Side-chain swaps in a nanobody against a plasmid maintenance killer protein

The target was a plasmid maintenance system killer protein from Lactobacillales.

Target sequence: MEYFGETVKLTKVLNDARLRVKKFGSDHSKRIGQRLSEFESASTLDDISRLPPARLHPLHGNYDNHFAVDVGPNWRMIIEGYDRFDELTTKPADAVTIVIVKIEDYH

Starting nanobody: QLQLVESGGGLVQAGGSMRLSCAASGFIADYEMGWHRQAPGKQRELVAKIIRRVPRYDDSVKGRFTISRDNTKNTVYLQMNSLKVEDTAVYYCAAEGLSEDDDELYWGQGTQVTVSS

In silico complex, binder last:
């Protein structure tokens, strides 16, 4: 799948492991890199594991229509999925493009 | 060095529509493109932006404005519907590189949009 950040700053961080280490530290940067590699290799969001370490799951409330994956203890990557018509989808099997909205500590 | 030239501004009655265009001097595929506006005595504010094919909007324009891009023509558009007097401003096209090799922020010269009641 193609992936990019919701902002220029986040997109640059996603594209450069050195910037990831500066922003999130070595351990989180490694886990973020693993999630991004999994996205790149997957055909749809449905191919992403619901089990640890990725633990793909839907979000609700303020992040309705979003998903999360784990990038460390108490850390998550919040994402949106877009279908082949570039429309937002909540069905993992339809999602072929991933937009990373935020990477955060969520204890 | 990317150059941006806005066009399509002018005078329009409230409730009307207008389409702005931004012509770029080079390829825009690897840029976030955006529209900002500045009303007299106000700071420049983001109106809309687009990374690749995913748009984002300021809350004040959601449902009324649509940003789009044509990378084959190196052009970005802002379709403005249901215009309000509060939308009166100079509208600037902006481009920001998505790669670490281009961290420049480029601006057009602006086009005036005036909404009369």
């Amino acid at each position: 799948m193609e992936y990019f950040g919701e902002t220029v700053k986040l997109t640059k961080v996603l594209n450069d492991a050195r910037l990831r280490v500066k922003k999130f530290g070595s351990d989180h940067s490694k886990r973020i890199g693993q999630r991004l590699s999994e996205f790149e290799s997957a055909s749809t969001l449905d191919d992403i594991s619901r089990l640890p370490p990725a633990r793909l799951h839907p979000l609700h409330g303020n992040y309705d229509n979003h998903f999360a994956v784990d990038v460390g203890p108490n850390w998550r990557m919040i994402i949106e999925g877009y279908d082949r018509f570039d429309e937002l989808t909540t069905k993992p099997a339809d999602a072929v493009t991933i937009v990373i909205v935020k990477i955060e500590d969520y204890h | 060095q990317l150059q941006l030239v806005e066009s399509g501004g002018g005078l329009v009655q409230a409730g009307g529509s207008m389409r702005l265009s931004c012509a770029a001097s080079g390829f825009i595929a690897d840029y976030e493109m955006g529209w900002h506006r500045q009303a007299p005595g106000k700071q420049r504010e983001l109106v809309a932006k687009i990374i690749r094919r995913v748009p984002r909007y300021d809350d004040s324009v959601k449902g009324r404005f649509t940003i789009s891009r044509d990378n084959t023509k190196n052009t970005v558009y802002l379709q403005m519907n249901s215009l309000k007097v509060e939308d009166t401003a100079v509208y600037y096209c902006a481009a920001e590189g998505l790669s670490e090799d281009d961290d420049e922020l480029y601006w057009g010269q602006g086009t005036q949009v005036t909404v009369s009641s």

The site on the target spanned helix residues V8, T11, K12 and L19, strand residues E2, F4, G5, E80, Y82, T97 and V99, and loop residues E6, T7, D16 and D86. All structures and changes in binding were computed, with nothing measured. Numbering is sequential along each chain, without an antibody scheme. Each trial made one swap in the reference, meaning the best design so far, and only improvements were carried forward.

Trial 1 was G97S in the binder's CDR3, where glycine only grazed target V8 and K12. In a word, the prediction was better, and S97 entered the reference. Serine made the same faint contacts, so they didn't explain the gain; it may have steadied the loop.

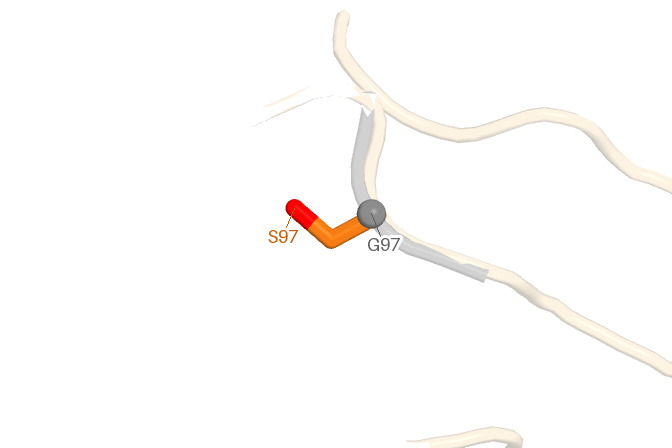
Close-up of G97S, with old side chains gray, new ones orange and target residues blue, though none is near enough to appear here. These views use one predicted model apiece and draw its polar contacts as dashes; the text follows the consensus of the predictions, so the two can differ.

Trial 2, S99D, changed a CDR3 serine that had a backbone hydrogen bond with target K12. What it did, basically, was leave predicted binding as it was. Aspartate only brushed K12, apparently making little use of the opposite charge, and serine stayed.

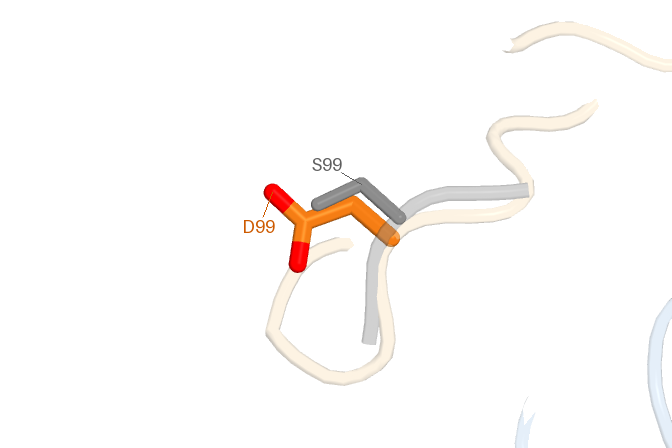
S99D, with no target residue close enough to draw.

Trial 3 was R56S in CDR2. The arginine lay against target E6, formed salt bridges with E6 and E80, and hydrogen-bonded to Y82. On this prediction, binding came out far weaker. The variant couldn't be placed reliably, but serine presumably lacked the reach and charge to engage those glutamates.

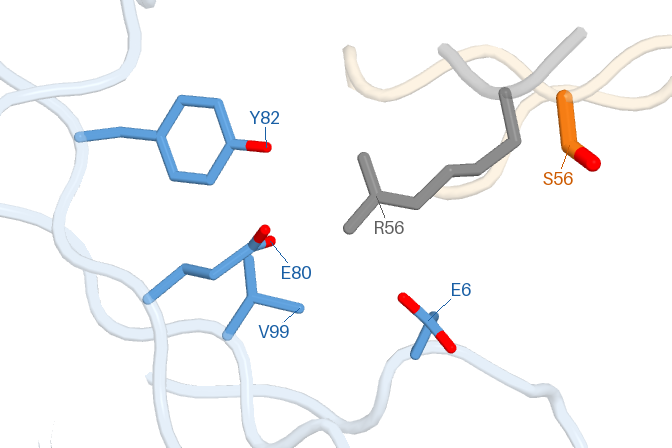
R56S with target E6, E80, Y82 and V99.

Trial 4, R56F, put an aromatic ring where arginine met target E6, E80 and Y82. My one-word summary of the prediction was worse. Phenylalanine still rested against E6 but made neither the salt bridges nor the hydrogen bond, suggesting that bulk alone wasn't enough.

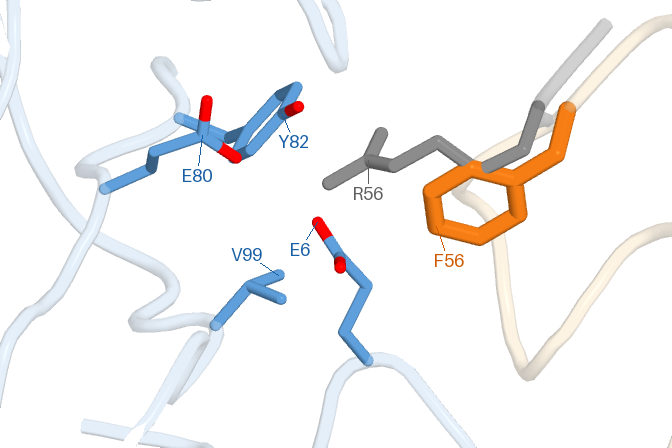
R56F with target E6, E80, Y82 and V99.

Trial 5, R56Q, offered those same three target residues a neutral amide. Basically, it reduced predicted binding. Glutamine managed just a hydrogen bond to the backbone of E6, probably a poor trade for pairing with two acids.

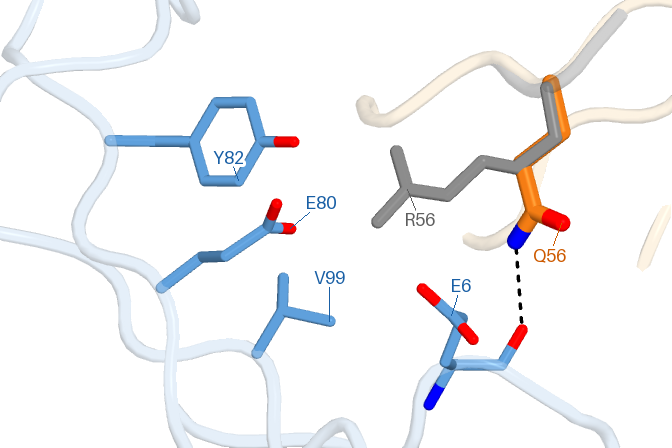
R56Q with target E6, E80, Y82 and V99.

Trial 6 was E32M in CDR1, where glutamate leaned on target V8. Modelled binding was about the same, so E32 stayed. Methionine also met V8, and binder K49 gained a hydrogen bond to the backbone of target E6. The charge at position 32 seemed dispensable.

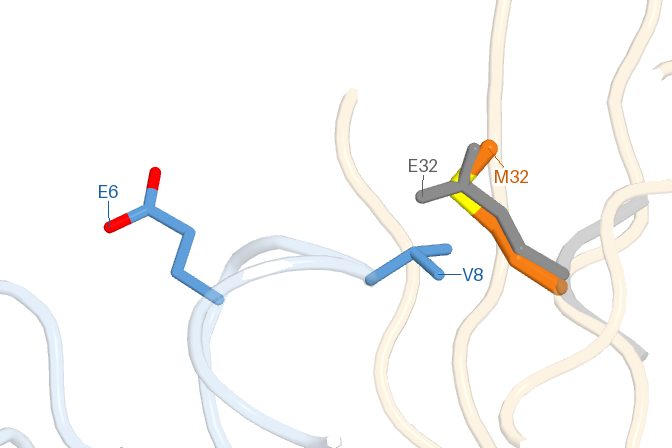
E32M with target E6 and V8.

Trial 7, E96D, shortened a CDR3 glutamate that also sat against target V8. The word for this prediction was neutral, and the reference stood. Aspartate kept the contact, so the extra carbon apparently mattered little here.

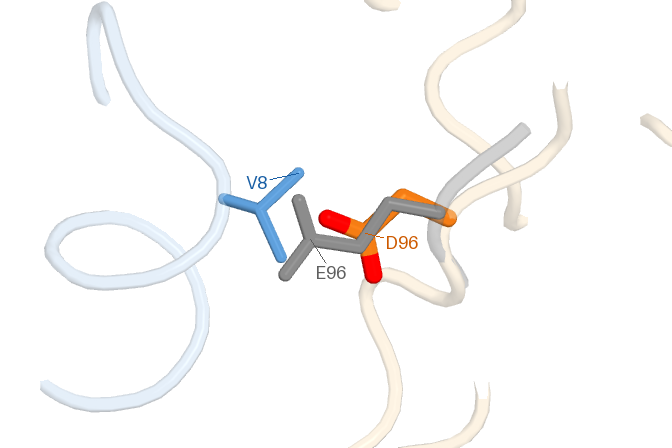
E96D with target V8.

Trial 8, E32D, made the same shortening in the CDR1 glutamate touching target V8. What that did was lower predicted binding. Aspartate still reached V8, but binder L98 lost contact with target T11 while binder I51 picked up target E6. The shorter chain may have shifted how the nanobody sat.

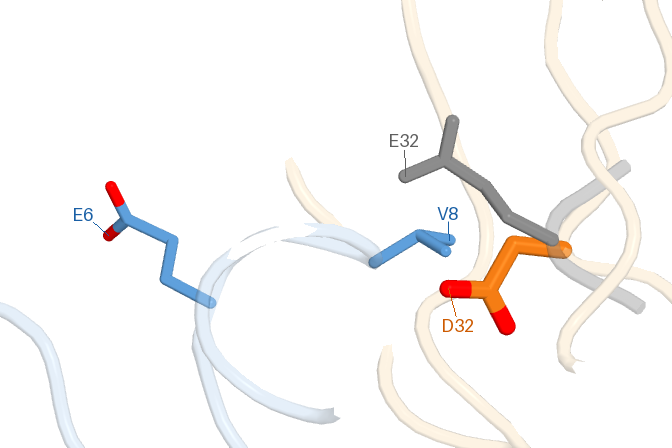
E32D with target E6 and V8.

Trial 9 was V54I in CDR2, where valine nestled among target F4, Y82 and V99. On this prediction, the swap made binding stronger, and I54 joined the reference. Isoleucine kept those contacts and also reached target D86, its extra carbon likely filling this mostly hydrophobic patch more fully.

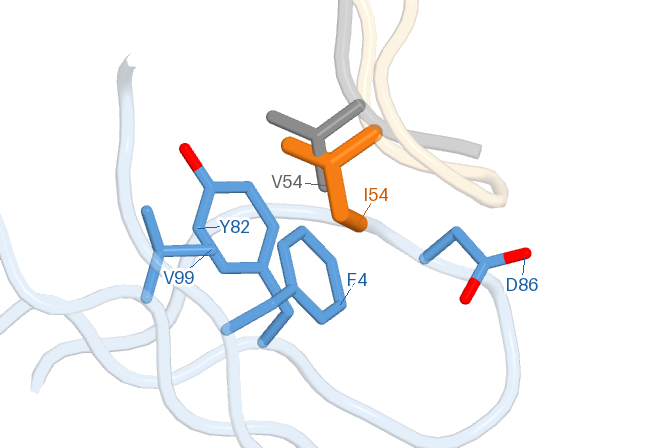
V54I with target F4, Y82, D86 and V99.

Trial 10, D30N, neutralized a CDR1 aspartate with no consistent target contact. Summed up in a word, the computed effect was neutral, so D30 remained. Asparagine found no lasting partner either, as might be expected outside the interface.

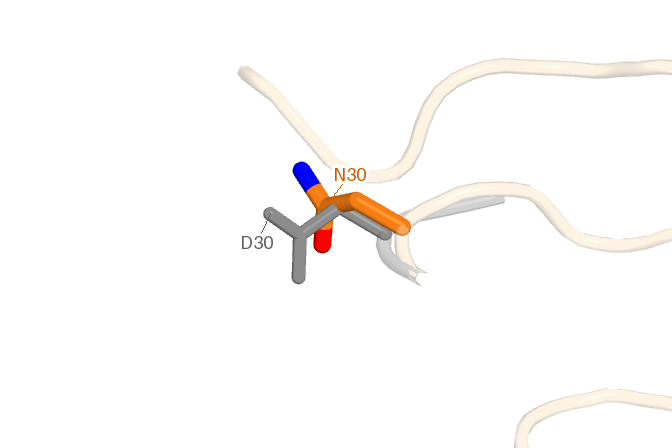
D30N, with no target residue close enough to draw.

Trial 11, I54K, replaced the isoleucine touching target F4, Y82, D86 and V99. Basically, it cut predicted binding sharply. Lysine kept F4 and Y82 and hydrogen-bonded to the latter, but lost D86 and V99, while binder R56 lost its own bond to Y82. A charge probably sat badly among these nonpolar surfaces.

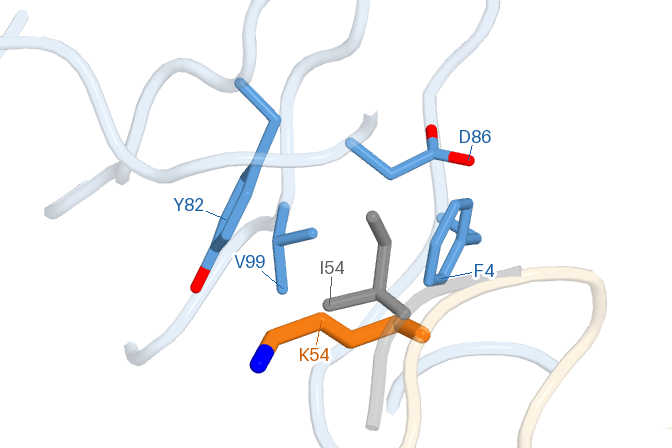
I54K with target F4, Y82, D86 and V99.

Trial 12, E32S, put a small polar residue where glutamate contacted target V8. The prediction was for weaker binding. Serine hardly reached V8. With methionine tolerated and aspartate disfavored, length looked more important here than charge.

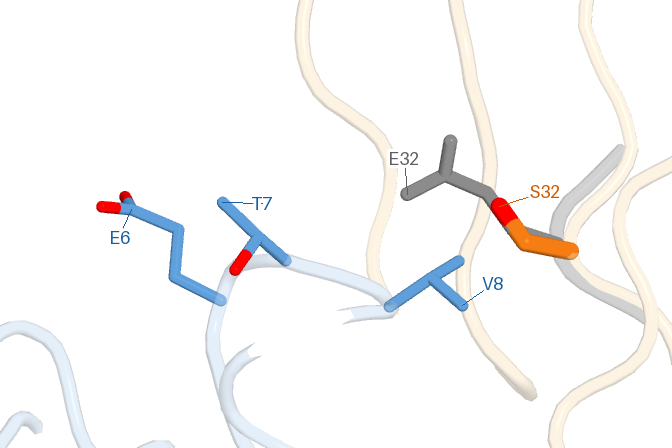
E32S with target E6, T7 and V8.

Trial 13, R56N, tried a short amide in place of the arginine engaging target E6, E80 and Y82. In a word, predicted binding was worse. Asparagine only skimmed E6, and presumably had neither the length nor the charge to rebuild that network.

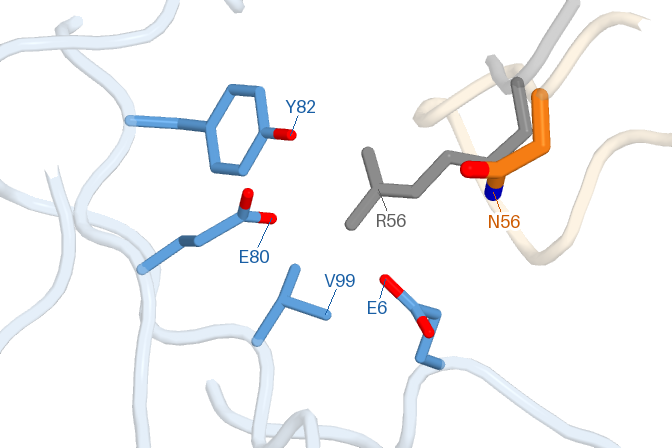
R56N with target E6, E80, Y82 and V99.

Trial 14 was L98H in CDR3, where leucine covered target V8 and T11. What it did was greatly reduce modelled binding. Histidine touched both residues, though binder I51 lost target T7. The contacts hardly explained so large a drop; the polar ring may have suited this helix surface poorly.

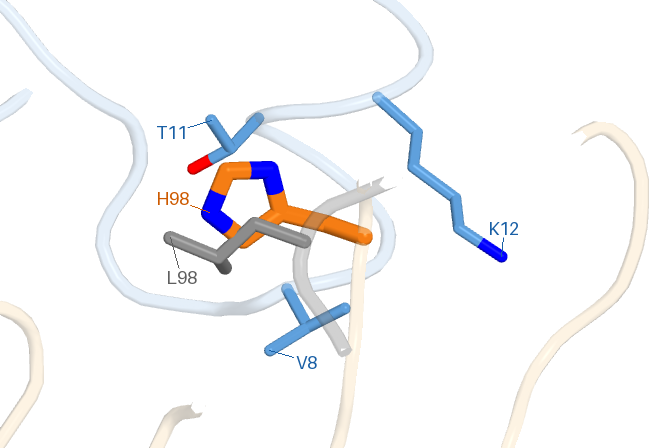
L98H with target V8, T11 and K12.

Trial 15, R52W, changed a CDR2 arginine that formed a salt bridge with target E2 and lay against F4. On this prediction, binding was much weaker. Tryptophan retained only F4. Its rigid bulk, or the absence of positive charge near an acidic surface, may have been responsible.

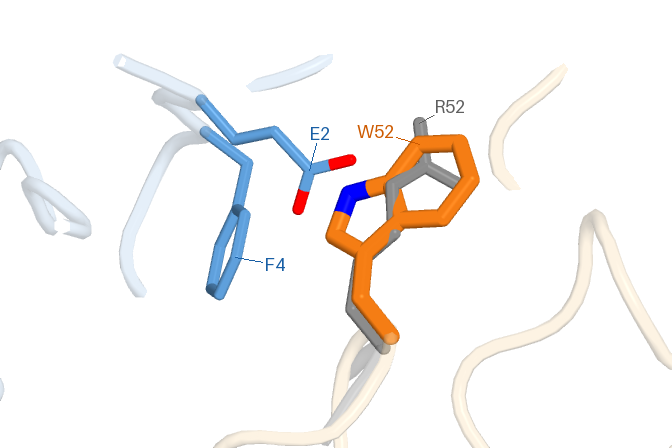
R52W with target E2 and F4.

Trial 16, R56E, reversed the charge facing target E6, E80 and Y82. This prediction took two words: far worse. No trustworthy bound arrangement emerged, though repulsion from the two target glutamates was a plausible cause.

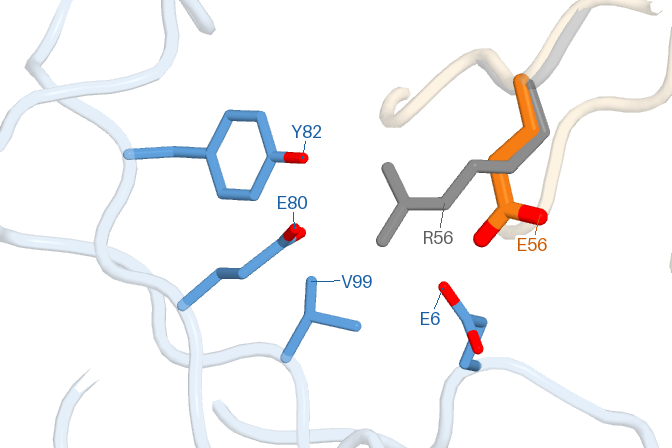
R56E laid onto the earlier design's pose, with target E6, E80, Y82 and V99.

Trial 17 was E100V in CDR3, where glutamate sat near another acid, target D16. Basically, it boosted predicted binding, and V100 went into the reference. Valine settled against target K12, D16 and L19, likely both relieving repulsion and adding nonpolar contact.

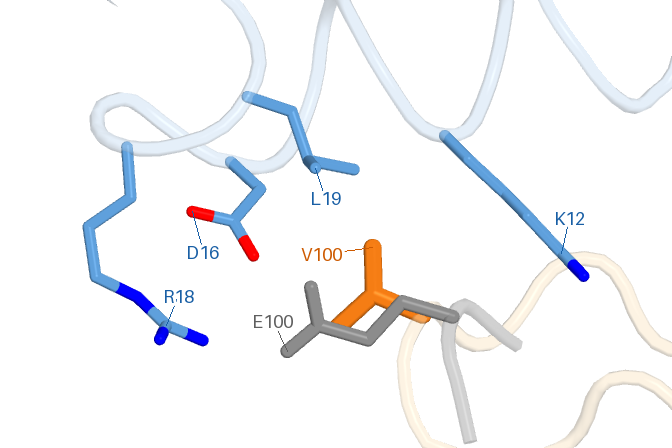
E100V with target K12, D16, R18 and L19.

Trial 18, R52K, substituted lysine for the arginine contacting target E2 and F4. On this prediction, binding grew stronger, and K52 was kept. Lysine stayed against F4 without the E2 salt bridge, so that bridge appeared unnecessary. The contacts didn't account for the gain, but a slimmer positive side chain may have fitted more easily.

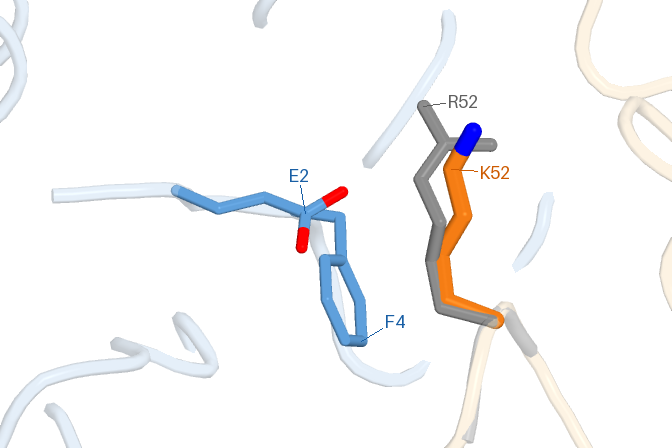
R52K with target E2 and F4.

The best design overall carried R52K, V54I, G97S and E100V. It was predicted to bind far better than the start, with a confidently modelled interface.

Final nanobody: QLQLVESGGGLVQAGGSMRLSCAASGFIADYEMGWHRQAPGKQRELVAKIIKRIPRYDDSVKGRFTISRDNTKNTVYLQMNSLKVEDTAVYYCAAESLSVDDDELYWGQGTQVTVSS

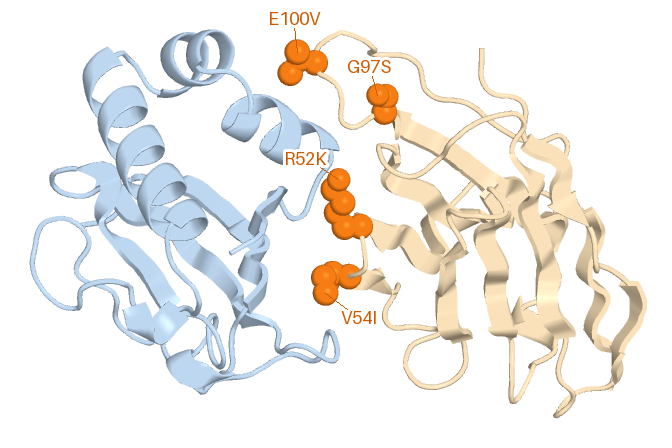
The final complex, with the target pale blue, the binder pale orange and side chains differing from the start as orange spheres.

Against this target, the predictions favored a CDR2 combining nonpolar packing with well-placed positive charge. Binder R56, engaging target E6, E80 and Y82, beat every replacement tried. Position 54 did best with isoleucine against target F4, Y82 and V99, and position 52 with lysine beside F4. Binder I51 also met target F4 and T7, and binder R53 paired with target E2 and D86, though neither was varied.

Along the target helix, the predictions favored leucine at binder position 98, valine at 100, serine at 97 and a long side chain at 32. Binder D102 and D103, both untested, engaged target K12 in the final model. The choices to avoid, on these predictions, were giving up R56 or using lysine at 54, tryptophan at 52, histidine at 98, a short residue at 32 or an acid at 100 beside target D16.